Student: The target is a DUF4160 domain-containing protein from unclassified Prevotella.

Target sequence: MPTLFIIFGFRFMFYSNDHTPIHIHVIKDGCEAKYNVEPVELVFNHGFKRHDLSLIESIVLENKEIIIERWHSYFNK

Starting nanobody, numbered sequentially: QVQLQESGGGLVQAGGSLRLSCAASGTLFNINAMGWYRQAPGKERELVAGITTGGYIVYADSVKGRFTISRDNAKNTVYLQMNSLKPEDTAVYYCAVEDVDAESYLRFTIYWGQGTQVTVSS

All structures and effects here are computed and may not reflect real binding.

For the first trial, how do you rate the binder mutations G50S and A96S?

Tutor: Very harmful, most likely. The binder's Gly50 grazes target Ile7 and Phe8, and its Ala96 rests against Phe8. With two serines, no reliable complex is predicted. Hydroxyls may suit this greasy patch poorly, though either mutation could be responsible.

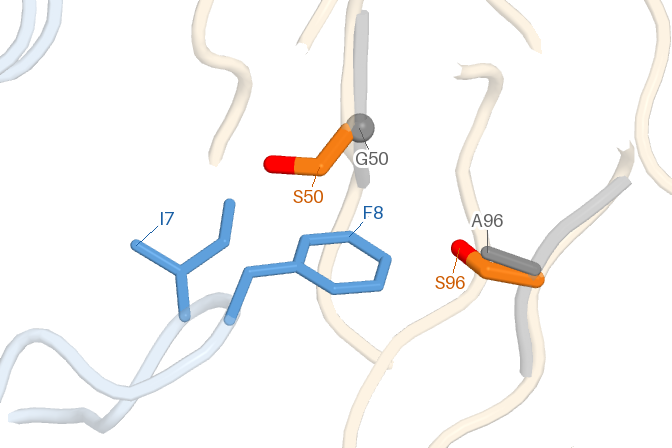
G50S and A96S overlaid on the starting pose near target Ile7 and Phe8, with old side chains gray, new ones orange and target residues blue. Throughout, dashed lines are the polar contacts of just the one model drawn; the text follows the consensus of the predictions, so the two can differ.

Student: Do Y56L and Y59T improve affinity over the template, our best design so far?

Tutor: No, predicted affinity drops. In CDR2, Tyr56 spans target Leu4, Phe5, Asn63 and Ile66; leucine gains Ile7 but loses Leu4 and Ile66. Thr59 gives up Tyr59's backbone hydrogen bond to target Ser58 and its packing against Glu62. Both losses may matter.

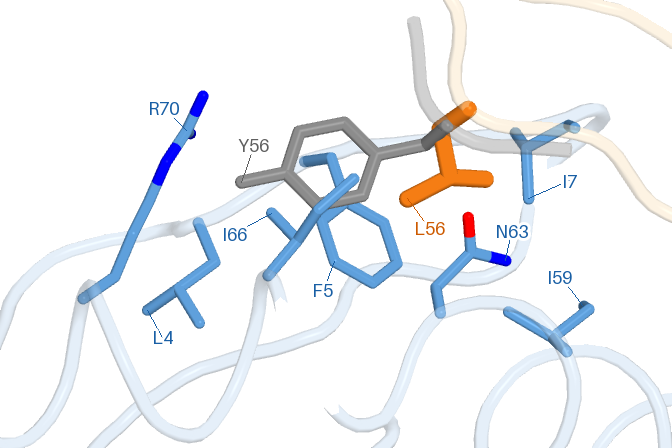
Y56L among target Leu4, Phe5, Ile7, Asn63 and Ile66.

Student: Are M34Y and Y105F predicted to strengthen or weaken binding?

Tutor: They are predicted to weaken it. CDR1's residue 34 only brushes target Phe8 either way. In CDR3, Phe105 keeps the tyrosine's contact with target Ile6 and backbone bond to Arg11, but no longer packs against Arg11. That loss or Tyr34's bulk could be the cause.

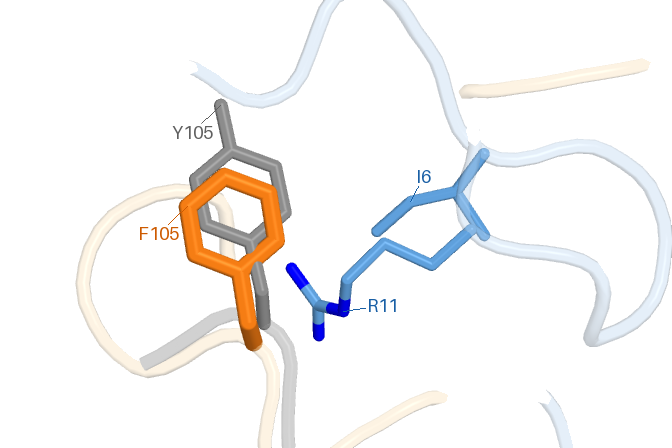
Y105F beside target Ile6 and Arg11.

Student: In the model, does I51W tighten or loosen the complex?

Tutor: It loosens the modelled complex. Ile51 in CDR2 hardly reaches target Ile7, and tryptophan merely skims Phe8. Contacts form elsewhere, but the binder's Tyr59 loses its bond to Ser58 and Tyr105 its packing on Arg11, suggesting that the large ring shifts the fit.

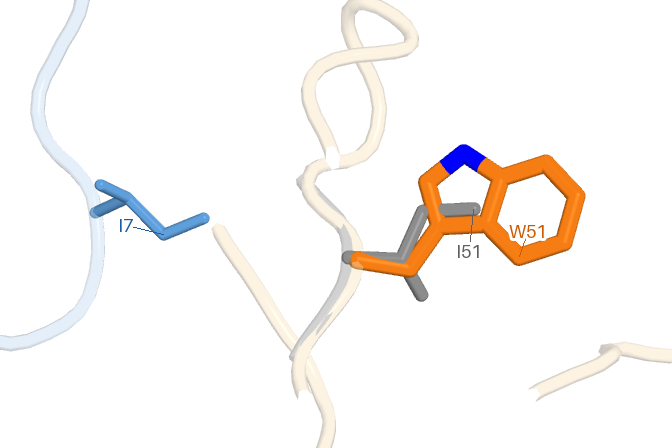
I51W near target Ile7.

Student: How does I110K compare with the template?

Tutor: It probably underperforms by far. Ile110 in CDR3 lies against target Phe8, and with lysine the model finds no convincing arrangement. Burying a charge beside that ring is presumably costly.

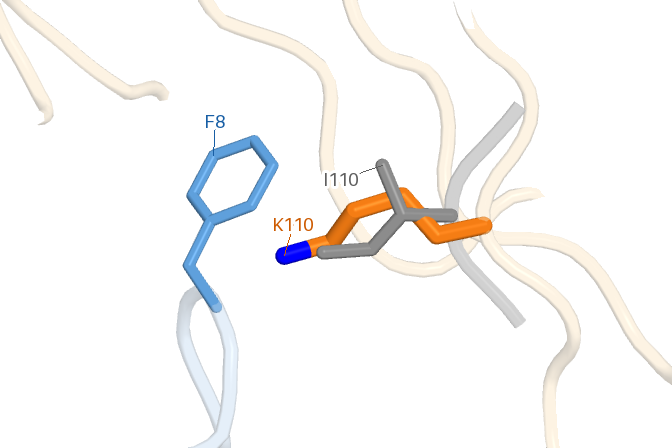
I110K overlaid on the template's pose beside target Phe8.

Student: How would you rate Y56I with Y105G?

Tutor: Strongly harmful, most likely. Ile56 retains only target Phe5 and Asn63, while Gly105 abandons Ile6 and Arg11. The binder's Ile57 and Tyr59 also lose their backbone bonds to the helix at Asn63 and Ser58. The smaller residue 56 may anchor CDR2 poorly, but it isn't tested alone.

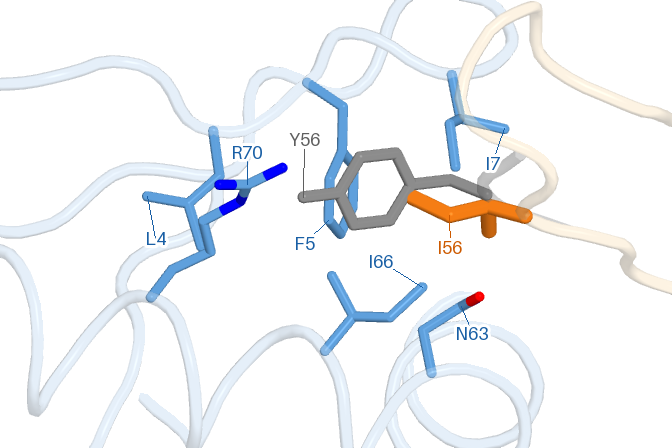
Y56I with target Leu4, Phe5, Asn63 and Ile66.

Student: Could you tell me whether Y56F with Y105P improves affinity?

Tutor: Yes, predicted affinity improves, and this becomes the template. Phe56 keeps all the tyrosine's packing partners, so the hydroxyl seems dispensable. Pro105 loses target Arg11 and scarcely meets Ile6. The contacts don't explain the gain; proline might stiffen CDR3, but neither mutation can be credited alone.

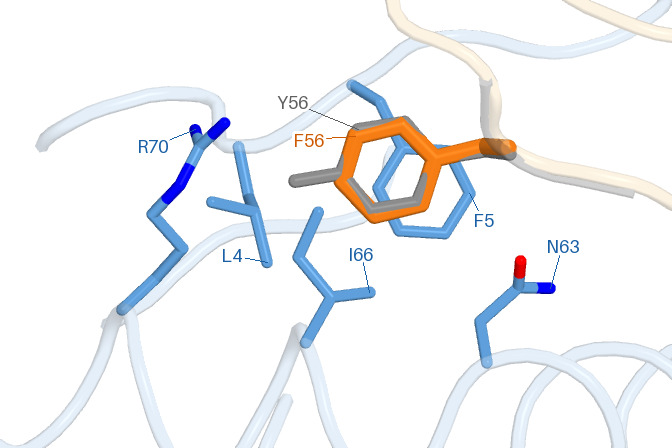
Y56F against target Leu4, Phe5, Asn63 and Ile66.

Student: Should G50E with Y59F strengthen or weaken binding?

Tutor: The pair is predicted to weaken it sharply, leaving no dependable pose. Tyr59 bonds to target Ser58 through its backbone, which phenylalanine could also do. I therefore suspect Glu50 more, as it brings bulk and charge beside target Ile7 and Phe8.

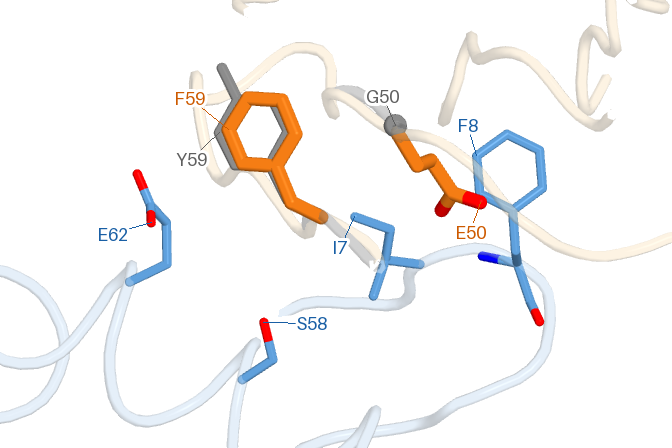
G50E and Y59F overlaid on the template's pose near target Ile7, Phe8, Ser58 and Glu62.

Student: Does E98Y tighten or loosen the modelled complex?

Tutor: It loosens it greatly, and the predicted pose becomes uncertain. Glu98 in CDR3 hydrogen-bonds to the backbone of target Phe8 and Gly9 and also packs against Phe8. Tyrosine probably cannot reproduce the carboxylate's hold on that loop.

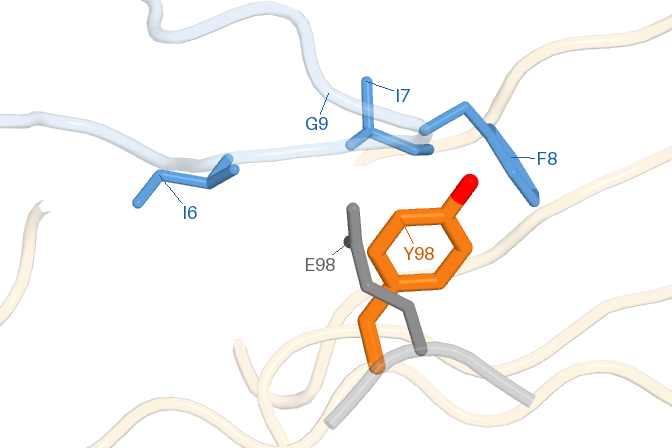
E98Y beside target Ile6, Ile7, Phe8 and Gly9.

Student: How does V58A fare against the template?

Tutor: It probably outperforms it, so we carry it forward. Val58 in CDR2 touches target Ile7 and Ile59, and alanine keeps only Ile59. However, the binder's Lys64 now bonds to the backbone of target Ser58, and Ile110 regains its packing on Phe8. A smaller side chain may let the surfaces settle together.

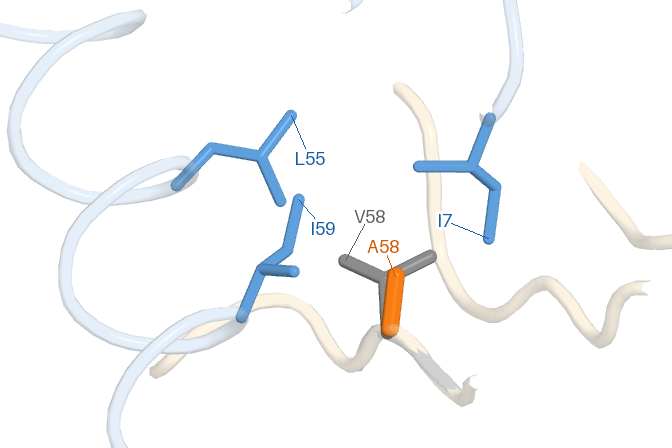
V58A near target Ile7, Leu55 and Ile59.

Student: What is your rating of A33L?

Tutor: Harmful, most likely. Ala33 in CDR1 meets target Phe8, and leucine reaches Ile7 too. Other contacts appear, but the binder's Ala96 loses Phe8, while Tyr59 and Lys64 lose their bonds to the backbone of target Ser58. The added bulk seems to displace useful interactions.

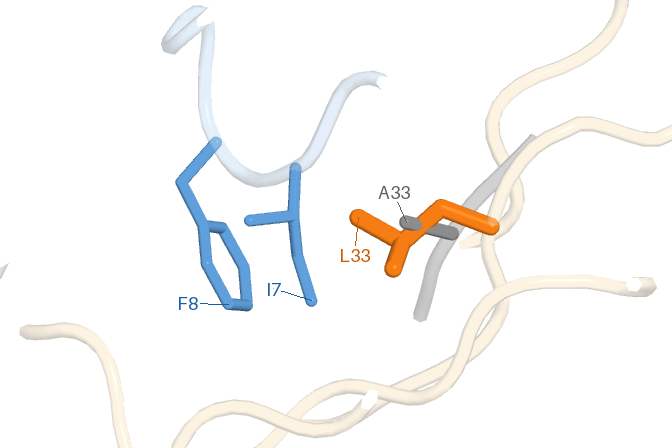
A33L against target Ile7 and Phe8.

Student: Do D101L and S104G improve affinity?

Tutor: No, predicted affinity falls steeply. Neither CDR3 position holds a steady target contact, before or after. Yet the binder's Phe56 loses target Leu4, and Lys64 loses Ser58. Direct contacts offer no explanation, though the loop's shape may change.

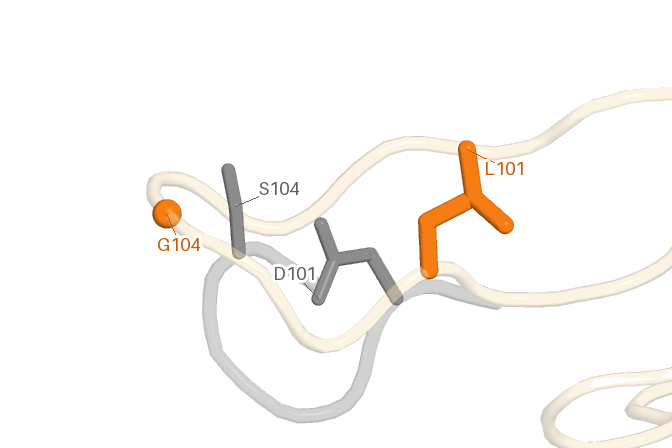
D101L and S104G, with no target residue close enough to draw.

Student: Are L106S and F108L expected to strengthen or weaken binding?

Tutor: They are expected to strengthen it, and both join the template. In CDR3, Leu106 packs against target Arg11, which serine only grazes. Residue 108 moves its contact from target Gly9 to Ile6. Leucine against isoleucine is a plausible hydrophobic match, though its contribution isn't isolated.

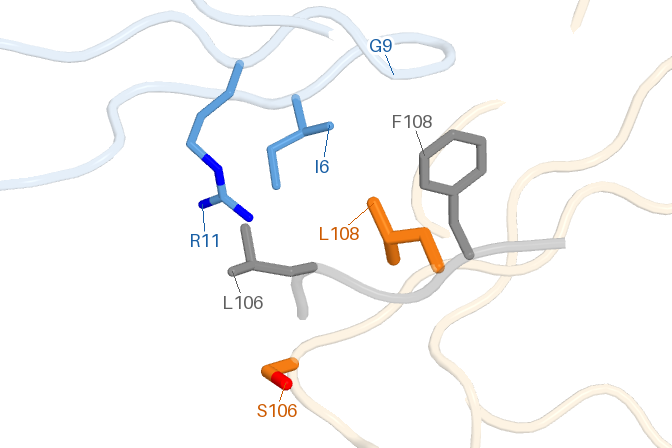
F108L and L106S near target Ile6, Gly9 and Arg11.

Student: In the model, do F56Y and E98L tighten or loosen the complex?

Tutor: They loosen it severely, with no trustworthy pose predicted. Tyr56 made the same packing contacts as Phe56 in the starting design, so suspicion falls on Leu98. Its side chain cannot hydrogen-bond to the backbone of target Phe8 and Gly9.

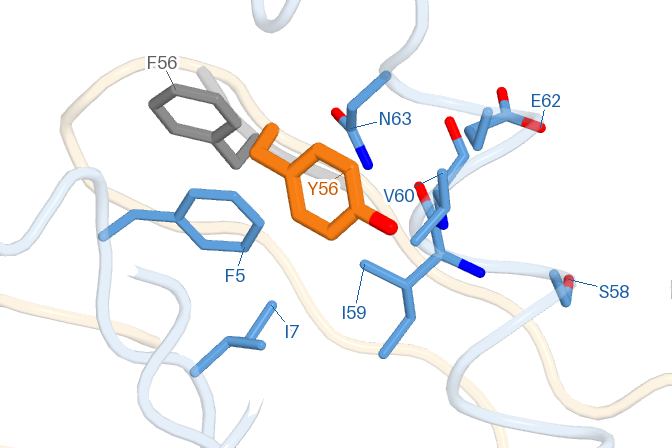
F56Y overlaid on the template's pose near target Phe5, Ile7, Glu62 and Asn63.

Student: How do G50V and F56L compare with the template?

Tutor: They probably fall far short. Val50 presses on target Ile7 and Phe8, which glycine only skirts. Leu56 trades target Leu4 and Ile66 for Ile7 and Ile59. The binder's Ile57 and Tyr59 lose Glu62, and Ile57 its bond to Asn63. Crowding at 50, losing the ring at 56, or both may pry CDR2 off the helix.

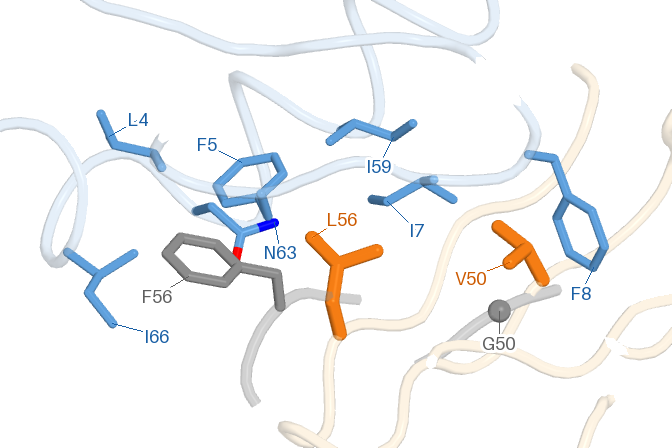
F56L and G50V among target Leu4, Phe5, Ile7, Phe8 and Ile66.

Student: And how do you rate T52I?

Tutor: Very harmful, most likely. Thr52 in CDR2 rests against target Ile7, and isoleucine adds Phe5. The contacts don't account for the drop; perhaps threonine's smaller size or hydroxyl supports the loop.

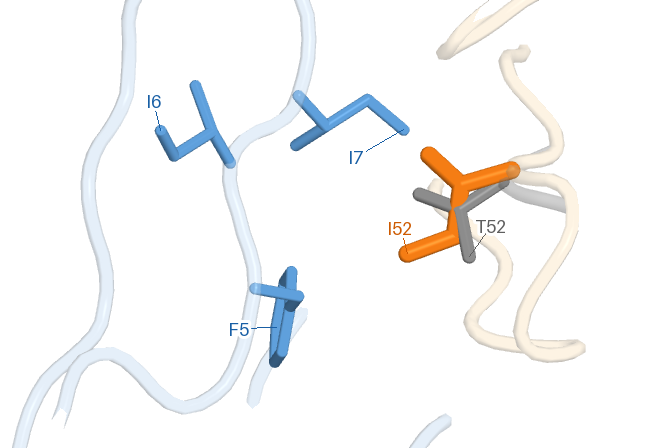
T52I beside target Phe5, Ile6 and Ile7.

Student: Which design comes out best overall?

Tutor: The one carrying Y56F, V58A, Y105P, L106S and F108L. It is predicted to bind far better than the start, with a confidently modelled interface.

Final sequence: QVQLQESGGGLVQAGGSLRLSCAASGTLFNINAMGWYRQAPGKERELVAGITTGGFIAYADSVKGRFTISRDNAKNTVYLQMNSLKPEDTAVYYCAVEDVDAESPSRLTIYWGQGTQVTVSS

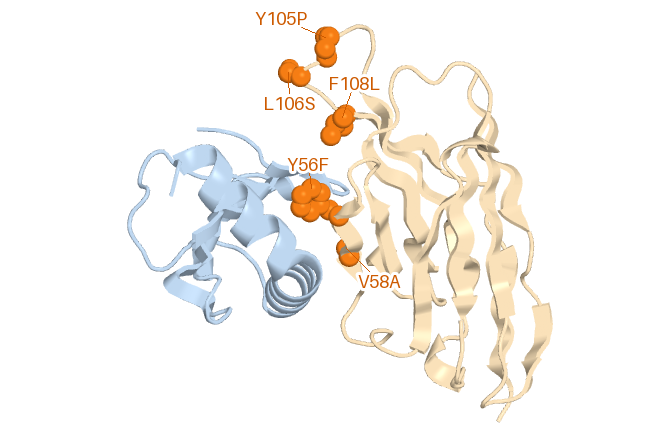
The final complex, with the target pale blue, the binder pale orange and side chains that differ from the start as orange spheres.

Student: So what does this target want from a binder?

Tutor: The predictions favor a snug, mostly hydrophobic cradle for target Phe8, made from the binder's Ala33, Tyr37, Leu47, Ala96 and Ile110. Glu98 holds the backbone of that target loop, and Asn32 bonds to the backbone of target Ile6, with Leu108 packing against that residue.

In CDR2, they favor an aromatic ring at 56 spanning target Leu4, Phe5, Asn63 and Ile66, with glycine at 50, threonine at 52 and alanine at 58. The backbones of binder Ile57 and Tyr59 should stay bonded to the target helix, while contact with target Arg11 appears optional.

The models argue against new charges beside Phe8, replacing Glu98, and extra bulk at binder positions 33 and 50 to 52. Changing Asp101 and Ser104 together is also disfavored, although neither steadily touches the target.